# Nanobody Variants Against Endoribonuclease YbeY from *Synechococcus* sp.

Target, endoribonuclease YbeY, numbered sequentially: MDGFLDLYLQFNIPSPIEEATWRHWFEIWLKELGVQEPCELSLCLTSDEHIRQLNREFRHLDEPTDVLAFAAQEMLAPFGIQDITGVRLLGDIVISVPTARAQAKAQGHRLSQELAWLASHGLLHLLGWDHPDELSLQRMLQQQRQLLAAIQLDGEVAHGQQP

Starting nanobody, also numbered sequentially: EVQLVESGGGLVQAGGSLRLFCAASGFIIFLLAYAWLRQAPGKRREWVALITGGGHQLYADSVKDRFTISRDNAKNTVSLQMNSLKPEDTAIYFCARSFSRGQPLWGQGTQVTVSS

Folding the sequences together gives this model.
Amino acid sequence: MDGFLDLYLQFNIPSPIEEATWRHWFEIWLKELGVQEPCELSLCLTSDEHIRQLNREFRHLDEPTDVLAFAAQEMLAPFGIQDITGVRLLGDIVISVPTARAQAKAQGHRLSQELAWLASHGLLHLLGWDHPDELSLQRMLQQQRQLLAAIQLDGEVAHGQQP
Amino acid sequence: EVQLVESGGGLVQAGGSLRLFCAASGFIIFLLAYAWLRQAPGKRREWVALITGGGHQLYADSVKDRFTISRDNAKNTVSLQMNSLKPEDTAIYFCARSFSRGQPLWGQGTQVTVSS
């Protein structure tokens, strides 16, 4: 009944966060960001090898990364189509769990806090946020802090910079 | 590395049906959208159908209600059921993964020929 979000989850590496919790978090975040129409997004938790391959094949960078976001507008553009489904297609978020784990350890955070941070970052990119300069980066980071506060993870999950 | 292989093409009379298959080999890629495109002789490659990671289906107007795209994420395969085929459906059909910023990854294509 309240299912405005079609959330597709793919865990190639086990998630420390339950599927129902992921859905709850994304629904809170979308509401905070003013998205009230029916929409779809997907989240993949995967290995460094797979995200490196995706980064190489689709960003032309042969390196691992912590998070990739594939906005639906960008996916559809090569095909020259308008979104006519009645559902706003947001896109895909792909996170390397091993990289997230290393980052969480280096910063003294739990893995779940780091995954939430990276997922919120990916979500903002799907909604058209970008950080080409320092001011826009600080605005994006501030928005991410607000999103984590909304799901009660606003403690020590504070990164100065994220991709 | 990752290869897309189309199959199921052939010669069929107008009004007939074919089912195309697309299989990925190499590393399993599990989230990204898949599409079917086609290229008729002397024409530009055009979009036919797309299925998202979440299973949402999109169709070009020219094939709506005649073609059905589906995916099997466990087998990392996509299929295209083509019914009520017309001579204008004659083309090489390509399976592609829809990706941002980069070129779509293409298969070799499979020929579909619809005779009148």

Every structure and every outcome below is a structure prediction model's view of the interface, not a laboratory measurement.

## CDR1 and CDR2 Across the Target's Strands

The first variant combined L31Y and L32F in CDR1 with H56S in CDR2. In the starting design, L31 packed against the target's Y8 and C44, L32 lay against F58 and F70, and H56 hydrogen-bonded to T85 while resting on T85, V87 and L89. Predicted binding was essentially unchanged, so the starting design was kept. Y31 now packed on C44 and D92, F32 on L54, and S56 hydrogen-bonded to E40. L58 also lost its packing on T85. The new contacts probably did no more than replace the old ones.

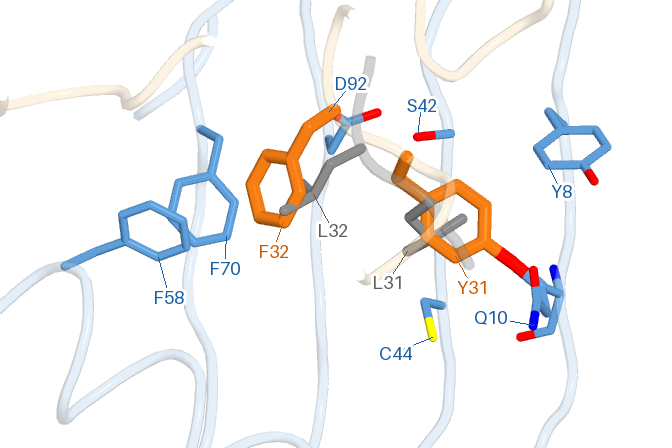
Close-up of L31Y and L32F with target residues Y8, Q10, S42, C44, F58, F70 and D92; the old side chain is gray, the new one orange and the target's residues blue. Each close-up shows one of several predicted models, with close polar atoms joined by dashes; the description keeps to bonds found in a majority of the models.

The next variant paired G53R in CDR2 with G102I in CDR3. In the best design so far, still the starting one, G53 made only slight contact with the target's Y8 and E40, and G102 had no lasting contact. The modelled interface neither improved nor deteriorated, and neither substitution was carried forward. R53 hydrogen-bonded to Q10 and I102 packed on H60, but F30 lost its packing on H50 and L58 its packing on T85. These losses may have offset the gains.

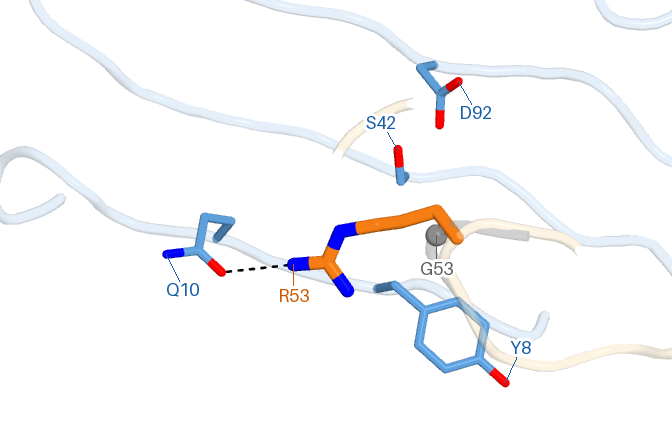
Close-up of G53R with target residues Y8, Q10, S42 and D92.

## CDR3 Around F58 and M75

S98P and S100P, both in CDR3, were tested together. S98 had hydrogen-bonded to the backbone of the target's M75 and packed on F79, while S100 only grazed F58, R59, F70 and E74. The pair was predicted to improve binding, and both prolines were carried forward. P98 packed on M75 and F79, and P100 packed on F58, F70 and M75. The likely reason is that nonpolar proline suits this greasy surface better than polar serine, even at the cost of a hydrogen bond. The two substitutions were not separated.

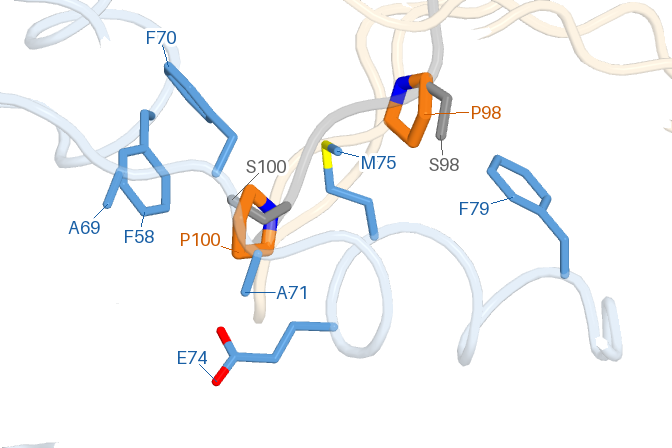
Close-up of S98P and S100P with target residues F58, A69, F70, A71, E74, M75 and F79.

## CDR1 and CDR2 from E40 to L89

L58Y in CDR2 was then combined with L105M in CDR3. L58 had touched the target's I81, D83 and L89 only lightly, and L105 had made similarly slight contact with E57. The variant was computed to be neither favorable nor unfavorable, and the best design so far stayed as it was. Y58 packed on T85, M105 lost lasting contact, and the modelled binding arrangement moved. W47 gained packing on I84 and T52 on E40, while L50 let go of I81. The contacts show exchange rather than clear gain.

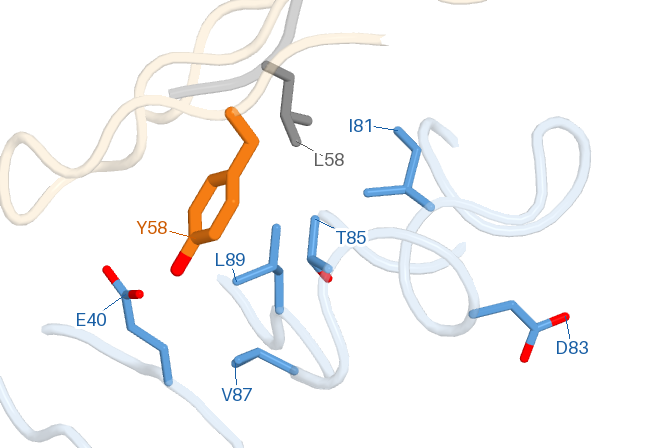
Close-up of L58Y with target residues E40, I81, D83, T85, V87 and L89.

Four substitutions came next: F30I in CDR1, and G53V, G54T and L58F in CDR2. F30 packed on the target's Q10. G53 lay close to D92, G54 to Y8 and E40, and L58 to I81, D83 and L89, all with little contact. This variant was predicted to bind more tightly, and all four substitutions were carried forward. I30 kept its packing on Q10, V53 packed on Y8, and F58 packed on I84 and V87. T54 packed on D6, Y8 and E40 and hydrogen-bonded to E40. The improvement came despite the loss of a salt bridge between R97 and E57. Added side-chain surface in CDR2 probably helped, but no single substitution can be credited.

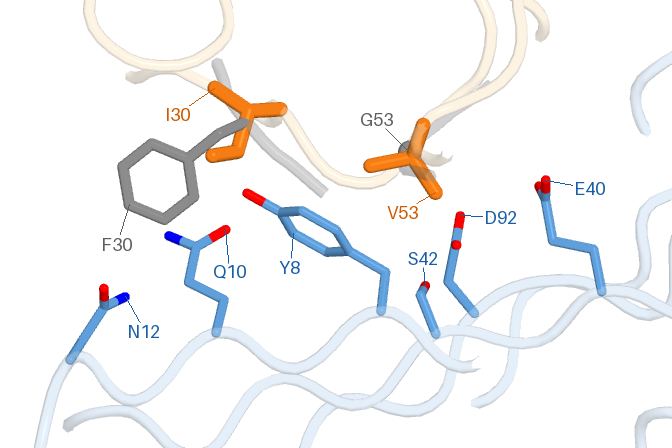
Close-up of F30I and G53V with target residues Y8, Q10, N12, E40, S42 and D92.

The following variant joined L31F in CDR1 with T52V and F58L in CDR2. L31 had packed on the target's C44. T52 had hydrogen-bonded to E40 and packed on E40 and L89, and F58 had packed on I84 and V87. Binding was predicted to be greatly impaired, and none of the three was kept. All three new residues made only glancing contact: F31 with L54 and D92, V52 with E40 and L89, and L58 with I81, T85 and L89. H56 exchanged a hydrogen bond to D6 for one to E40. One likely contributor is that valine's nonpolar side chain cannot hydrogen-bond to E40 as threonine's did.

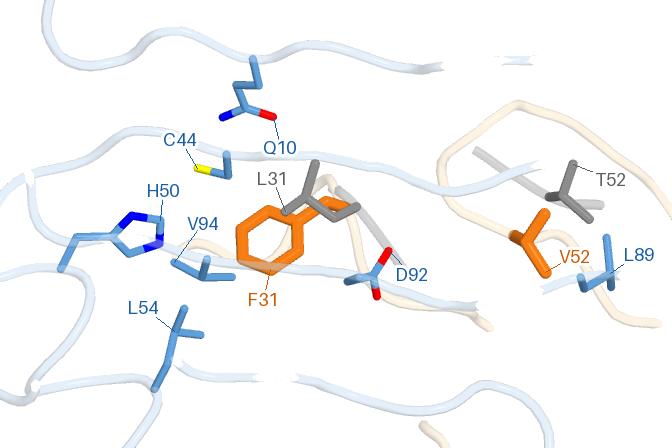
Close-up of L31F and T52V with target residues Q10, C44, H50, L54, L89, D92 and V94.

I29G in CDR1 and T52S in CDR2 were then made together on the best design so far. I29 packed on the target's L54, while T52 hydrogen-bonded to E40 and packed on E40 and L89. The modelled interface improved, and both substitutions were carried forward. S52 kept the hydrogen bond to E40 and the packing on L89, and the backbone of G29 hydrogen-bonded to Q10. I30 moved from Q10 to L54 and F70, and L31 gained packing on M75, although F99 lost its packing on F58. Serine's polar side chain plausibly preserved what E40 needs; the separate effect of glycine is unknown.

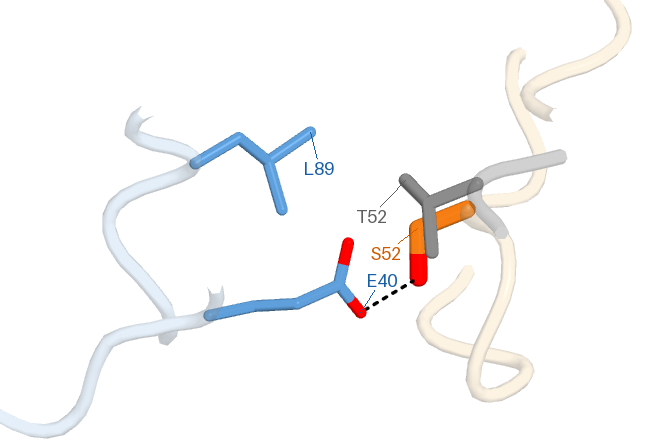
Close-up of T52S with target residues E40 and L89.

## CDR2 and CDR3 Between D6 and F79

H56R in CDR2 was paired with P104T in CDR3. H56 had hydrogen-bonded to the target's D6 and packed on V87, and P104 had packed on P78 and F79. The combination was computed to be unfavorable, and the best design so far was retained. R56 only skimmed D6, E40 and V87, while T104 packed on M75. The modelled arrangement shifted: L31 moved from M75 to Y8, L32 moved from Y8 to F70 and D92, and L50 lost I81. The larger arginine was probably poorly accommodated, though threonine came with it.

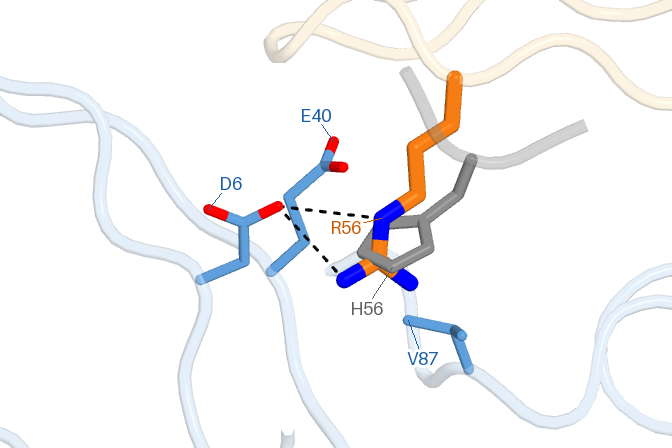
Close-up of H56R with target residues D6, E40 and V87.

H56R was also tested with R101E in CDR3. H56 again started with its hydrogen bond to the target's D6 and packing on V87, and R101 hydrogen-bonded to H60. This variant was predicted to bind more weakly and was set aside. Here R56 formed a salt bridge with D6 and kept its packing on V87, while E101 packed on R59. The binding arrangement moved again, and the backbone of T54 lost a hydrogen bond to E40. Opposite charges at D6 did not bring a predicted gain, and the contacts do not fully explain why.

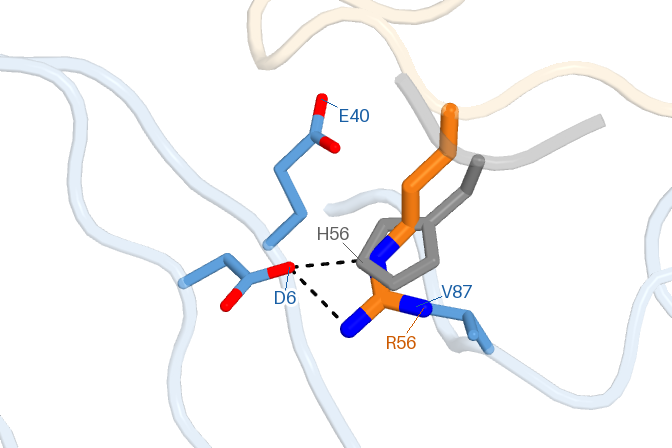
Close-up of H56R, here from the variant that also carried R101E, with target residues D6, E40 and V87.

The next variant carried F58W in CDR2 and P100K, G102D and P104T in CDR3. F58 packed on the target's I84 and L89, P100 on E57 and F58, and P104 on P78 and F79; G102 barely reached P78. Binding was predicted to be impaired, and the best design so far stayed in place. W58 kept the packing on I84 and L89 and added a hydrogen bond to the backbone of T85. K100, however, sat near the like-charged R59, D102 found no lasting contact, and T104 kept only F79. Replacing nonpolar P100 with a positive charge beside R59 is a plausible cause, but four substitutions changed at once.

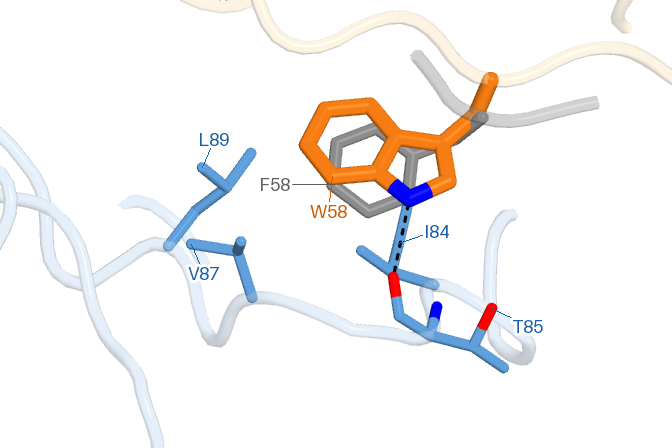
Close-up of F58W with target residues I84, T85, V87 and L89.

## CDR1 and CDR2 Between Q10 and D92

L32S in CDR1 was combined with P104T in CDR3. L32 had packed on the target's Y8, and P104 on P78 and F79. The variant was computed to be favorable, and both substitutions were carried forward. S32 hydrogen-bonded to D92, and T104 packed on M75. In the shifted arrangement, V2 gained packing and a backbone hydrogen bond at E57, and I30 packed on V94, while L31, L50 and S52 each lost a contact. A small polar residue probably suits acidic D92, but the share due to T104 is unresolved.

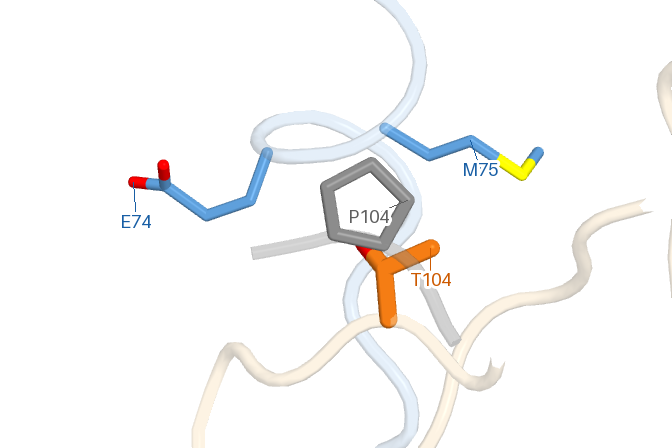
Close-up of P104T with target residues E74 and M75, with the old binder laid onto the new pose.

T54D in CDR2 and F99E in CDR3 were then tested together. T54 hydrogen-bonded to the target's D6 and E40 and packed on both and on Y8. F99 packed on E57, F58 and F70. Predicted affinity barely changed, and the best design so far was kept. D54 retained packing on D6 and Y8 but placed a like charge near D6, and E99 kept only F58. New contacts from E1, V2 and F27 to E57, F58 and Q53 may have compensated.

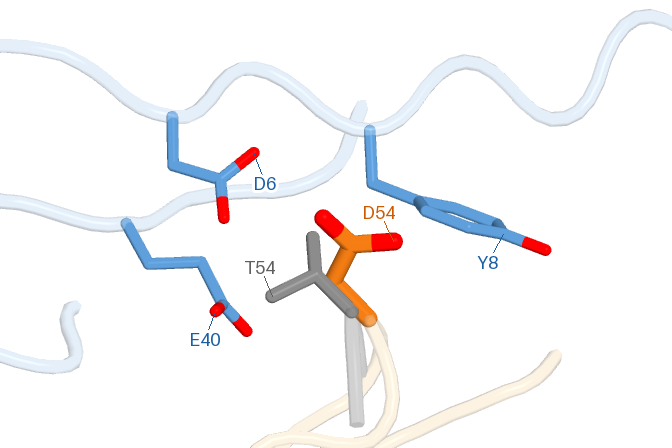
Close-up of T54D with target residues D6, Y8 and E40.

G29A in CDR1 was paired with G102A in CDR3. G29 lay close to the target's Q10, N12 and H50, and G102 to E74, both with minimal contact. The modelled interface deteriorated, and neither alanine was kept. The backbone of A29 hydrogen-bonded to Q10, while A102 had no lasting contact. The arrangement shifted, costing V2 its contacts with E57 and I28 its backbone hydrogen bond to H50. Those losses fit the result, but do not show which alanine was responsible.

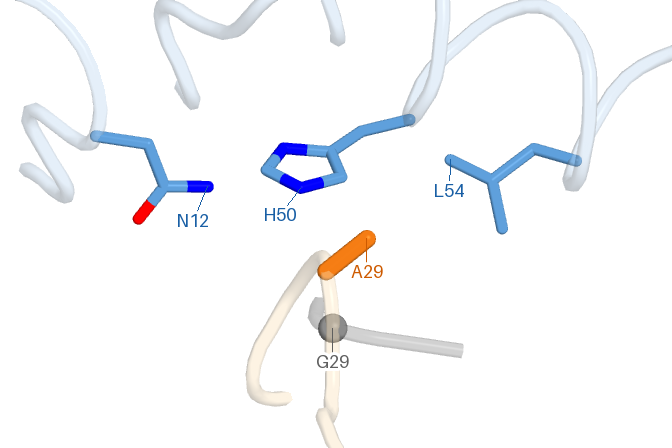
Close-up of G29A with target residues N12, H50 and L54.

## CDR3 Across F58 and E74

F58L in CDR2 was combined with R97G and F99L in CDR3. F58 packed on the target's T85, R97 brushed F70 and M75, and F99 packed on E57, F58 and F70. This variant was predicted to bind far more weakly, and all three substitutions were dropped. L58 packed on I81 and I84, G97 only grazed M75, and L99 retained F58 alone. I30 also left C44 and V94 for Y8 and Q10. Lost side-chain bulk is a likely factor, without showing which position mattered most.

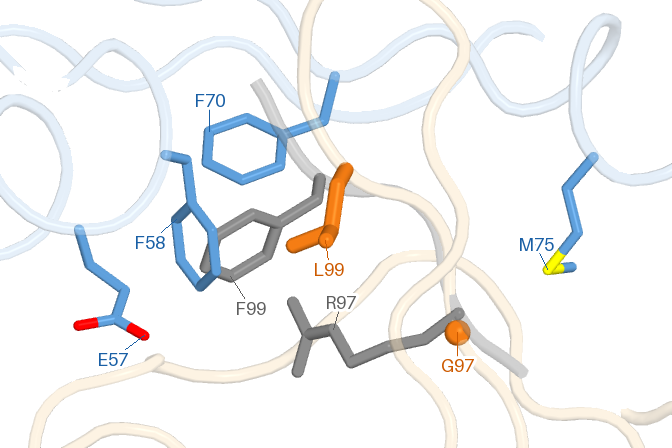
Close-up of R97G and F99L with target residues E57, F58, F70 and M75.

Another variant joined L31P in CDR1 with F99A and G102K in CDR3. L31 packed on the target's Y8 and Q10 and made a backbone hydrogen bond to Q10. F99 packed on E57, F58 and F70, and G102 came near E74 with little contact. The combination was predicted to improve binding, and all three substitutions were carried forward. P31 kept Y8 and A99 kept F58. K102 packed on E74, G128 and D130 and hydrogen-bonded to the backbone of G128. Lysine's positive charge probably suits the acidic E74 and D130, although its contribution was not isolated.

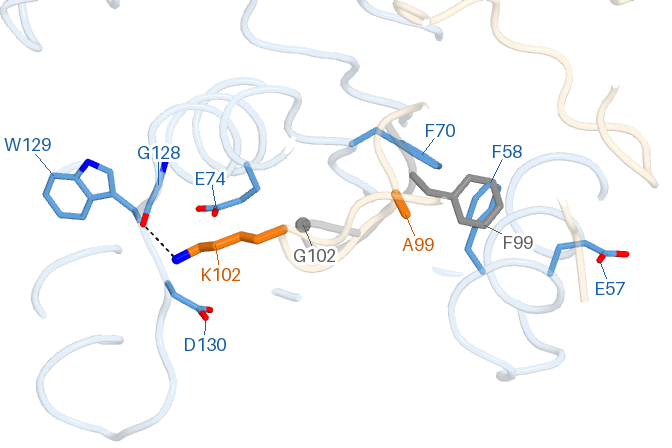
Close-up of F99A and G102K with target residues E57, F58, F70, E74, G128, W129 and D130.

## The Complete Interface

That variant was the best overall, and its binding is predicted to be far stronger than the starting design's. The model is confident in the interface it draws, which says nothing certain about real binding.

Final design: EVQLVESGGGLVQAGGSLRLFCAASGFIGIPSAYAWLRQAPGKRREWVALISVTGHQFYADSVKDRFTISRDNAKNTVSLQMNSLKPEDTAIYFCARPAPRKQTLWGQGTQVTVSS

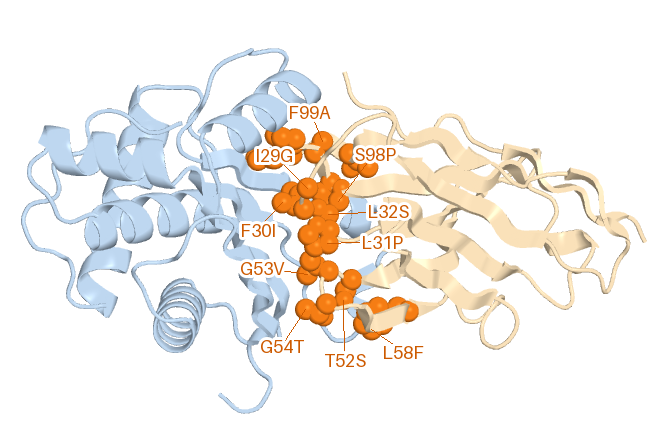
The whole final complex, with the target in pale blue, the binder in pale orange and the side chains that differ from the start as orange spheres.

## What This Target Wants from a Binder

The predictions favor small polar side chains where CDR2 meets the target's E40 and D6. Serine at 52 and threonine at 54 both hydrogen-bond there in the final design. Valine at 52 appeared in a much weaker variant, whereas aspartate at 54 brought no gain. At 56, histidine is the safer choice: arginine appeared in two weaker variants, even when it paired with D6.

Position 58 appears to favor phenylalanine, which packs on T85 in the final model. Returning to leucine coincided with two large predicted losses, but always alongside other changes. Tyrosine and tryptophan showed no advantage in their combinations.

In CDR1, serine at 32 offers D92 a polar partner, and isoleucine at 30 packs on C44, F70, D92 and V94. Glycine at 29 is favored over alanine only tentatively. In CDR3, nonpolar prolines at 98 and 100 suit the surface around F70 and M75, while a large side chain at 99 seems unnecessary. Lysine at 102 reaches E74, G128 and D130; isoleucine, aspartate and alanine there brought no predicted gain. Threonine at 104 had mixed results that depended on its companions.

The framework residues L37 and W47, never varied, supply nonpolar packing on F79, with W47 also covering I81 and I84. The predictions advise against placing positive charge near R59, giving up polar contact with E40, or assuming that a new salt bridge will repay a disturbed interface.